Biochemist: The target is the bacterial ribonuclease VapC. At this site, hydrophobic side chains on its helices lie among arginines, a lysine and an aspartate. How does a binder cover the greasy parts while accommodating the charges? We start from a 63-residue minibinder.

Target sequence: MGALVDVNVLVALMHARHVHSARAVRWLAGHDEPGAIAVCRVSQMGALRILTHPSAMKEEVKSASEFWDGWQRLIEDDRFALVGEPAGLESAWRTLTAALPKGKPAETDCYLAAFAIAGKHSLVSFDQGLRRFAGLELVTPL

Starting binder: MSEEERRRERLWERILEEAREAGFDIDDPIELEFLKLLSILLPPDESDETIRKILDEWKRANQ

A model of the two together, with the target as the first chain:
């Protein structure tokens, strides 16, 4: 199965001035197979939210139209595939969220980890804290 | 070819020229990957000054 990118890696790929752009690009350059890079809807939605939000992007904020133009061009590269939810996702997601400390929500992190576990993807992220999820194969771009 | 496609082709050519001046090596697969990604992400009417600023920043971060 392809490597599933989380929100922060997708943003770093879609924002040339991101502090981690070079790390994301170096990781991307190591892949040449069709469908090697999996994106789920939640990561796409997260990237849309961040890239169009002034508090995150300041003067580099994108309009929604600019986001969709960039997205369309990105997925014309056949290494990228938008993938649907795997069987067993909700069960894994419930398990991971039930283990979260009270008052410390991480539902999106749990969703992405559950997606990767149930779909047998590695999850690609800059966030080392994701190692806390049992059963997750985490890849951190160098 | 549409006007948008012509603007994108001109953008790619402008990126390549600025990259050459910024010391990019198009035979380096990582640097080429960045240049291709940049051509996808930038608006077609982005200024040469902004293109060069991005390239210089990226080179510094990647070294």
């Amino acid at each position: 199965m392809g490597a599933l990118v989380d929100v922060n890696v997708l943003v770093a790929l879609m924002h040339a001035r991101h502090v981690h752009s070079a790390r994301a690009v170096r990781w991307l350059a190591g892949h040449d197979e069709p469908g090697a890079i999996a994106v789920c809807r939640v990561s796409q939605m997260g990237a849309l939210r961040i890239l169009t939000h002034p508090s995150a992007m300041k003067e580099e904020v994108k309009s929604a139209s600019e986001f969709w133009d960039g997205w369309q061009r990105l997925i014309e590269d056949d290494r990228f595939a938008l993938v649907g939810e795997p069987a067993g996702l909700e069960s894994a997601w419930r398990t991971l969220t039930a283990a979260l400390p009270k008052g410390k929500p991480a539902e999106t992190d749990c969703y992405l980890a559950a997606f990767a576990i149930a779909g047998k993807h590695s999850l690609v992220s800059f966030d080392q804290g994701l190692r806390r999820f049992a059963g997750l194969e985490l890849v951190t771009p160098l | 070819m549409s006007e948008e496609e012509r603007r994108r082709e001109r953008l790619w050519e402008r990126i390549l020229e600025e990259a050459r001046e910024a010391g990019f090596d198009i035979d380096d697969p990582i640097e080429l990957e960045f240049l291709k990604l940049l051509s996808i992400l930038l608006p077609p009417d982005e200024s040469d000054e902004t293109i060069r600023k991005i390239l210089d920043e990226w080179k510094r971060a990647n070294q």

Structural biologist: The binder's second helix lies against target residues L13, M14, V25 and L28, its third runs past R17, S21 and A22, and its first reaches R73. Every structure and every gain, loss or tie we discuss is computed rather than measured. Each mutant is compared with its parent, the best design up to that point.

Biochemist: What does E57A do?

Structural biologist: It comes out behind in the prediction. In the parent, E57 on the third helix forms a salt bridge with target R17, which alanine cannot do. That may explain the loss, but the mutant has no reliable modelled placement.

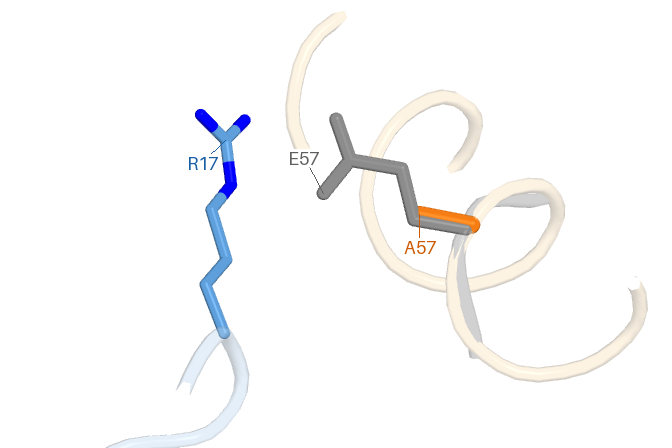
E57A beside target R17, with the old side chain gray, the new one orange and the target's residues blue. Only one of the repeated predictions is pictured each time, with dashes for its possible hydrogen bonds; the description keeps to bonds found in a majority of the models.

Biochemist: And E33R, on the second helix?

Structural biologist: It is predicted to bind more weakly, and its position is uncertain. The glutamate rests on target V25, L28 and A29 and pairs with R79, despite the like charge of D77 nearby. Reversing the charge plausibly turns attraction to R79 into repulsion.

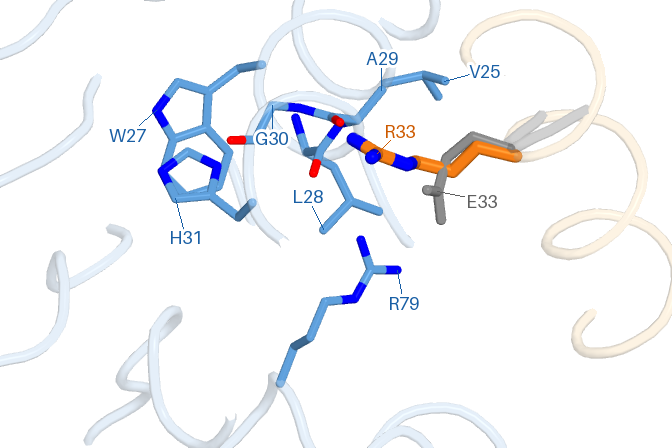
E33R laid onto the parent's pose, with target V25, L28, A29 and R79.

Biochemist: How about L37F, one turn along?

Structural biologist: That is predicted to be harmful. The leucine touches target L13, and a rigid ring may be too bulky there. With no dependable model of the complex, that remains a guess.

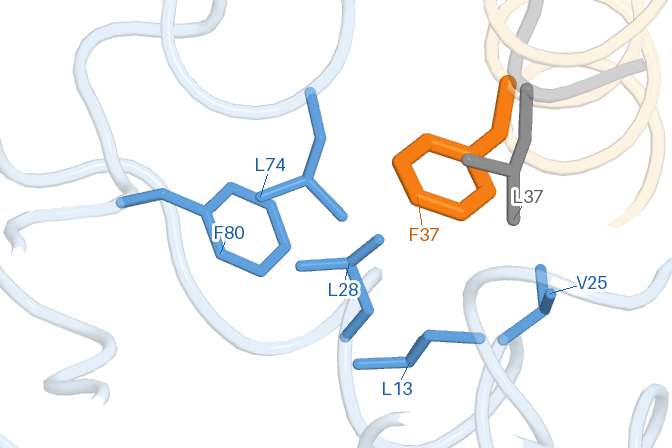
L37F with target L13, V25, L28 and L74.

Biochemist: Suppose we combine I30V, L41V, E57L and W58A.

Structural biologist: The mutant comes out behind in the prediction, with no convincing docking. In the parent, I30 touches target R26, L41 touches M14, E57 pairs with R17, and W58 covers A22 and V25 while hydrogen bonding to S21. The set removes both bulk and a charge, so no single mutation can be blamed.

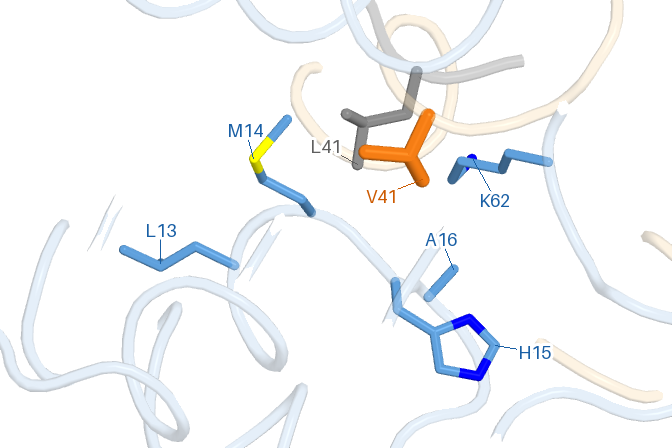
L41V with target L13, M14, H15, A16 and K62.

Biochemist: What about I30F, L37W, L41Y and W58F?

Structural biologist: Together they are predicted to bind more weakly. Rings replace the aliphatic side chains facing target R26, L13 and M14, and position 58 loses its hydrogen bond donor for S21. Crowding along the second helix is possible, but the pose is too uncertain to locate the problem.

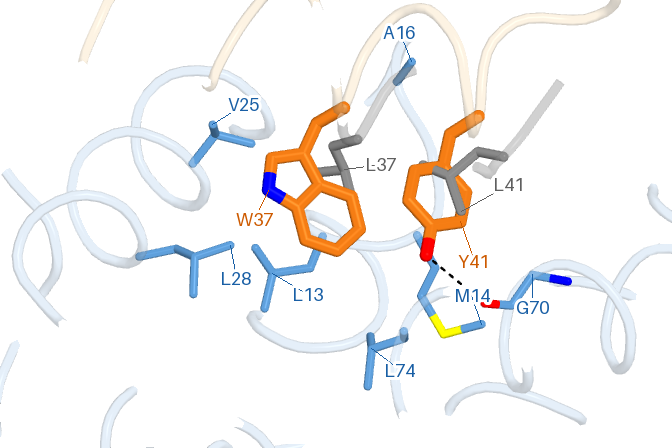
L41Y and L37W with target L13, M14, V25, L28 and L74.

Biochemist: And I30V alone?

Structural biologist: It comes out far ahead in the prediction and becomes the parent. Valine, one carbon smaller, still rests against target R26. Elsewhere, binder K53 no longer sits close to the like charge of R17. The shorter side chain may let the helix settle better, though the contacts hardly explain so large a gain.

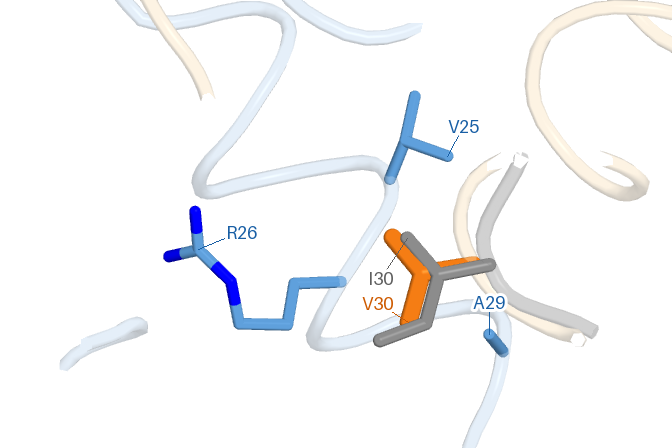
I30V with target V25, R26 and A29.

Biochemist: What happens with L41F?

Structural biologist: This mutant is predicted to bind much more tightly, so it is carried forward. Leucine at the end of the second helix reached only target M14. Phenylalanine adds G70 and L74, and its backbone hydrogen bonds to target K62. Glycine has no side chain, so G70 probably leaves room for a flat ring. The neighbors adjust too: binder L37 moves from L13 to L28, and binder I40 gives up L74 while gaining a backbone hydrogen bond to R73.

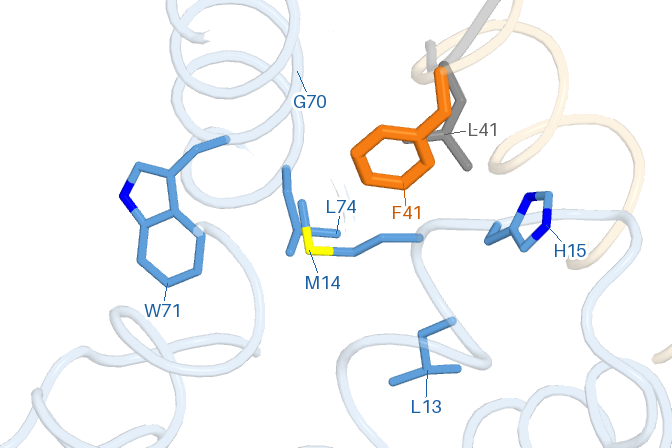
L41F with target M14, G70, W71 and L74.

Biochemist: How does K53E fare?

Structural biologist: It is predicted to be harmless, with no real gain, and the parent stays. In this parent, K53 on the third helix is again near target R17, and glutamate turns that repulsion into a salt bridge. Perhaps this adds little because binder E57 already pairs with the arginine, and water weakens exposed ion pairs.

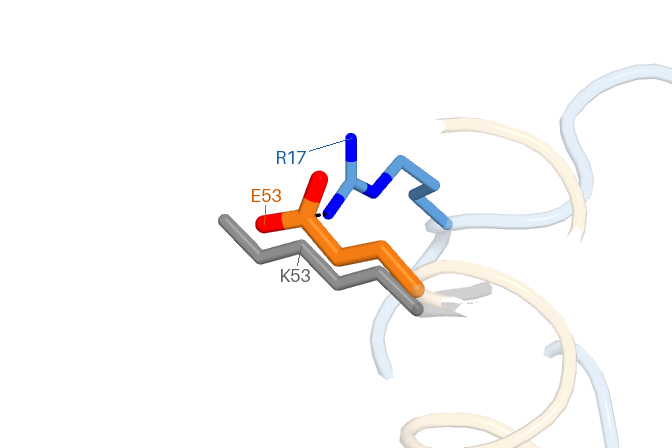
K53E with target R17.

Biochemist: Now take I40L, K53E, E57D and W58Y.

Structural biologist: They come out far behind in the prediction. L40 keeps the contacts with target R73 and adds L74, and E53 pairs with R17. However, the shorter D57 loses R17, and Y58 retains A22 but loses V25 and the bond to S21. Those losses on the third helix are the likely causes, though neither is isolated.

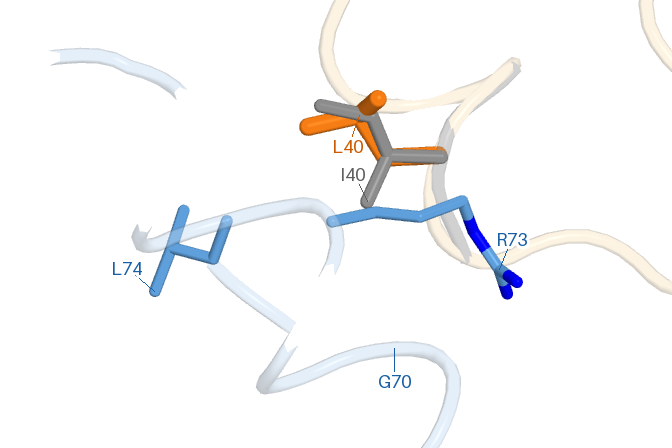
I40L with target G70, R73 and L74.

Biochemist: What does L37V give?

Structural biologist: It is predicted to bind far more weakly. Leucine sits firmly against target L28, whereas valine only grazes L13, V25 and L28. Since phenylalanine also lost ground here, the position seems to need leucine's reach without a ring's bulk.

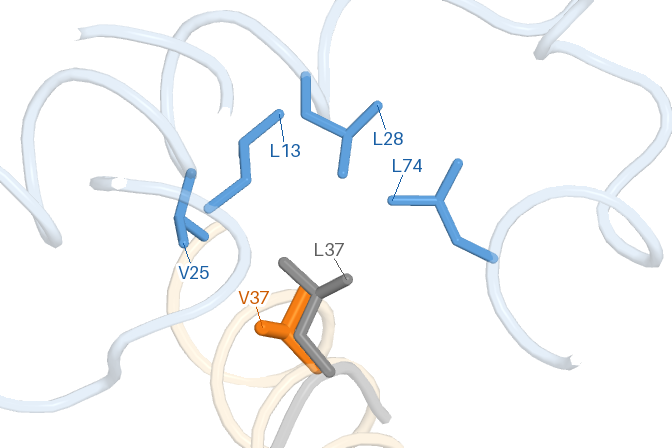
L37V with target L13, V25 and L28.

Biochemist: Consider E33R, F41Q, A61I and N62Q.

Structural biologist: The combination is predicted to be very harmful, and the binder shifts on the target. R33 pairs with target D78 but lies against the like charge of R79. Q41 abandons G70 and L74 for the stretch from L13 to A16, making hydrogen bonds to the target backbone and S21. I61 merely brushes R26, and Q62 loses the asparagine's hold on A22 and R26. Binder V30, F34 and L37 lose packing as well. The new contacts apparently cannot replace the old hydrophobic fit.

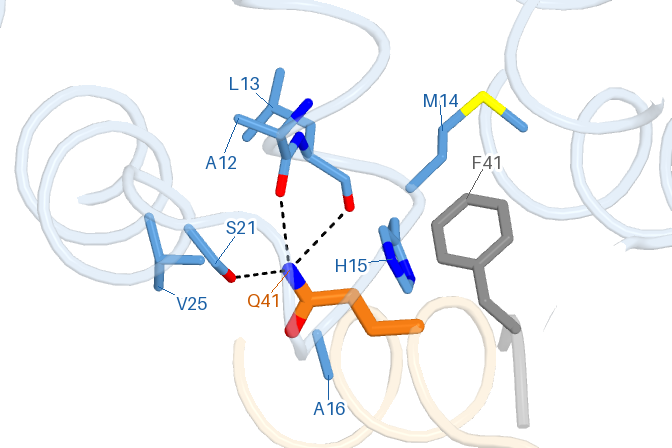
F41Q with target A12, L13, M14, H15, A16 and S21.

Biochemist: And F41G by itself?

Structural biologist: Glycine comes out far behind in the prediction. The backbone hydrogen bond to target K62 survives, while packing against M14, G70 and L74 disappears. That suggests the ring supplies most of this position's value, although glycine may also loosen the helix.

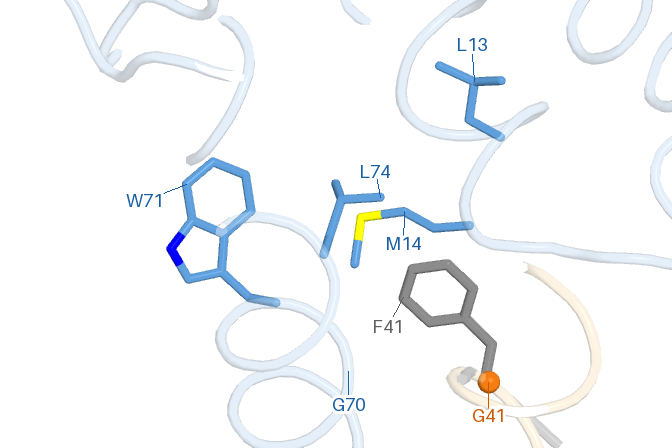
F41G with target M14, G70, W71 and L74.

Biochemist: What about R8H, F41Q, E57D and N62H?

Structural biologist: That mutant is predicted to bind much more weakly. H8, on the first helix, swaps repulsion from target R73 for a hydrogen bond, and H62 keeps the bond to R26 but loses A22. Q41 again bonds to the target backbone and gives up G70 and L74, while D57 again misses R17. Those last losses probably outweigh any benefit, but their shares are unknown.

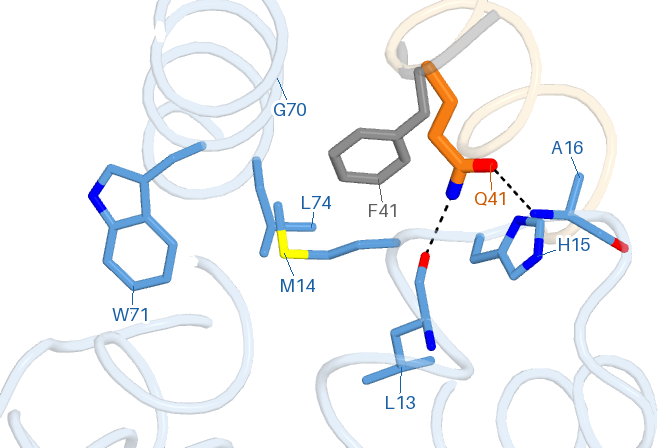
F41Q with target L13, M14, H15, A16, G70 and L74.

Biochemist: How does V30M compare?

Structural biologist: Methionine is predicted to be strongly harmful. Valine in this parent nestles against target R26 and A29, while the longer, more flexible chain keeps R26 and trades A29 for A22. Given that valine also beat isoleucine, I infer that a compact side chain fits best.

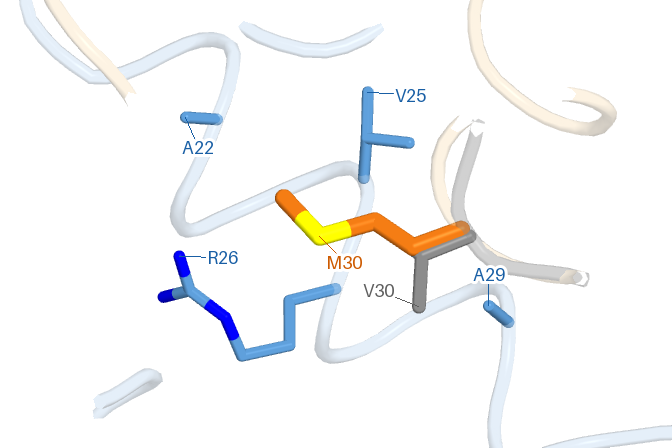
V30M with target A22, V25, R26 and A29.

Biochemist: What is the outcome for E33Y?

Structural biologist: It comes out well behind in the prediction, and no trustworthy pose emerges. Tyrosine lacks the charge to pair with target R79, and its ring may fit poorly against V25, L28 and A29.

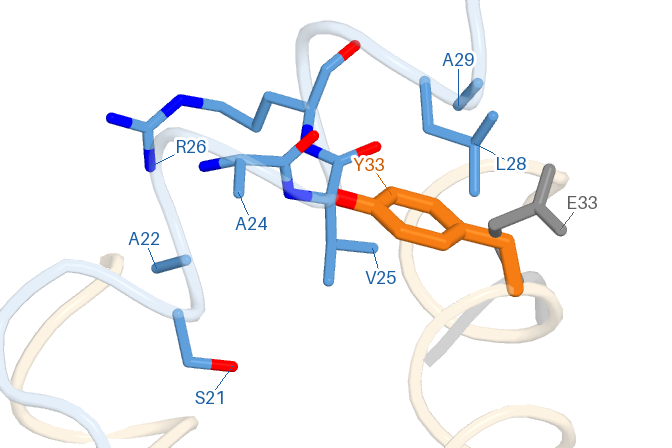
E33Y laid onto the parent's pose, with target V25, L28 and A29.

Biochemist: And E33V?

Structural biologist: Valine is predicted to bind far more weakly. It still touches target V25, L28 and A29, but the salt bridge to R79 is gone, and escaping the repulsion from D77 does not compensate. Along with the arginine and tyrosine results, this points to the negative charge as essential here.

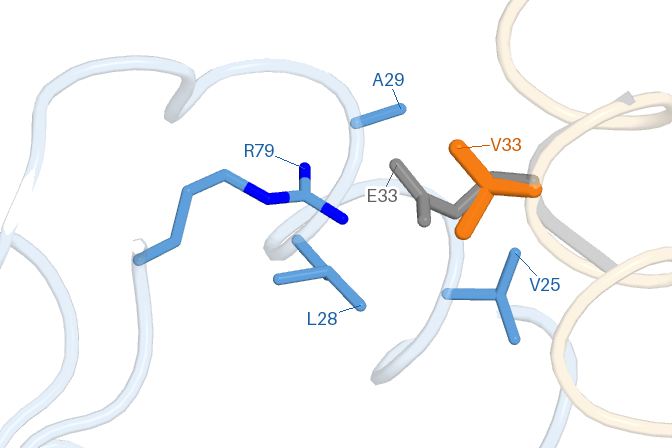
E33V with target V25, L28, A29 and R79.

Biochemist: Take P44A, K53E, W58F and R60E together.

Structural biologist: This mutant comes out ahead in the prediction and becomes the parent. E53 pairs with target R17, and F58 keeps the packing on A22 and V25 without the hydrogen bond to S21. Positions 44, in a loop, and 60, on the third helix, have no lasting target contact before or after. K53E alone was neutral, so the other mutations probably contribute, perhaps through the binder's fold or overall charge. The contacts do not settle which.

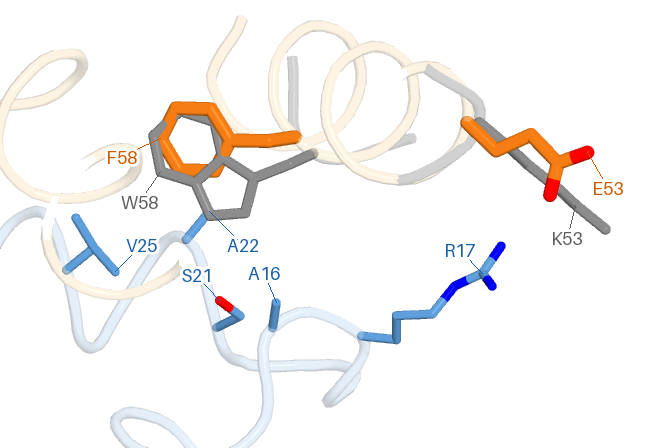
W58F and K53E with target R17, S21, A22 and V25.

Biochemist: What do E4Q, P29M, I40E and E57W do?

Structural biologist: They are predicted to be very harmful, and the binder's placement becomes doubtful. In the parent, E4 and P29 only skim target R73 and A29, respectively, while I40 lies against R73 and E57 pairs with R17. Putting a charge at a packing position and removing a salt bridge could each hurt.

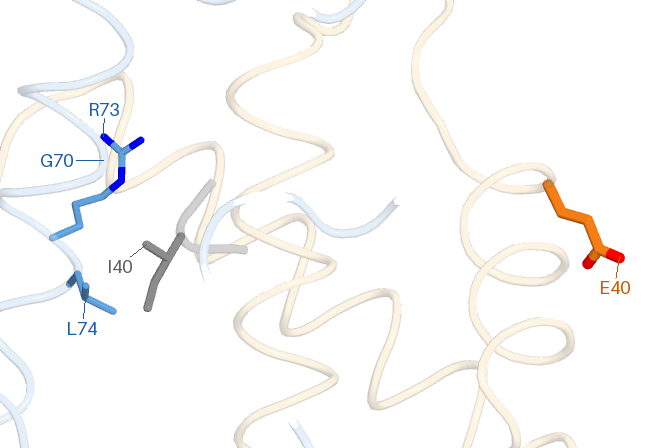
I40E laid onto the parent's pose, with target G70, R73 and L74.

Biochemist: And L37A, F41M, E53F and I54L?

Structural biologist: The set comes out far behind in the prediction, without a credible pose. It shortens the side chain facing target L28, removes the ring from M14, G70 and L74, and alters both a salt bridge and a packing contact with R17. The earlier single mutations make positions 37 and 41 reasonable suspects.

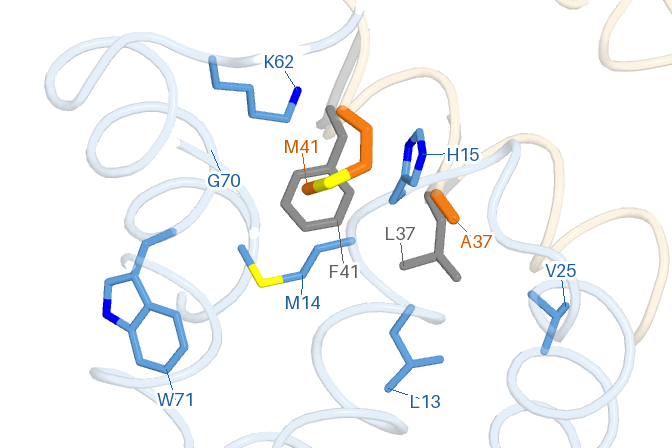
F41M and L37A laid onto the parent's pose, with target L13, M14, V25 and G70.

Biochemist: So which design is best overall?

Structural biologist: The one carrying I30V, L41F, P44A, K53E, W58F and R60E. It is predicted to bind far more tightly than the starting design, and its interface is modelled with confidence.

Final binder: MSEEERRRERLWERILEEAREAGFDIDDPVELEFLKLLSIFLPADESDETIREILDEFKEANQ

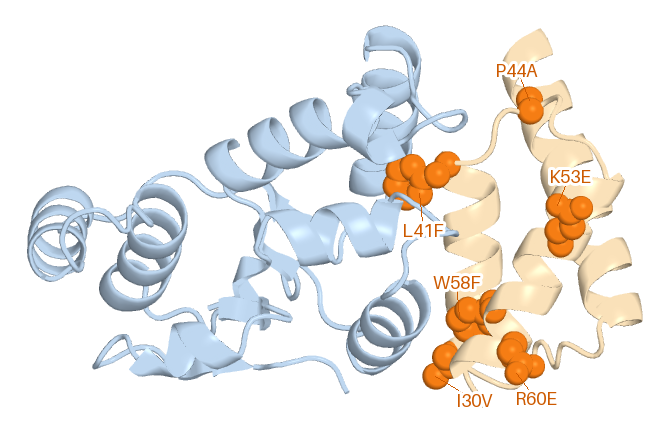
The final complex, with the target pale blue, the binder pale orange and side chains that differ from the start as orange spheres.

Biochemist: What does this target want from a binder?

Structural biologist: The predictions favor closely sized hydrophobic side chains along the second helix: a compact valine at 30 against target R26, leucine at 37 against L28, and phenylalanine at 41 across M14, G70 and L74. Binder F34 on target A16 and V25, and binder I40 on R73, complete that face, though neither was tested alone.

They also favor glutamates at 33 and 57, reaching target R79 and R17. Another at 53 is compatible but adds little by itself. On the third helix, phenylalanine at 58 covers target A22 and V25, so the bond to S21 appears dispensable, while binder I54 and N62 keep their contacts with R17 and R26.

The predictions argue against lengthening position 30, resizing 37, removing the ring at 41, or losing the negative charge at 33 or 57. Even aspartate appears too short at 57, and the models give no support for trading hydrophobic packing for extra hydrogen bonds.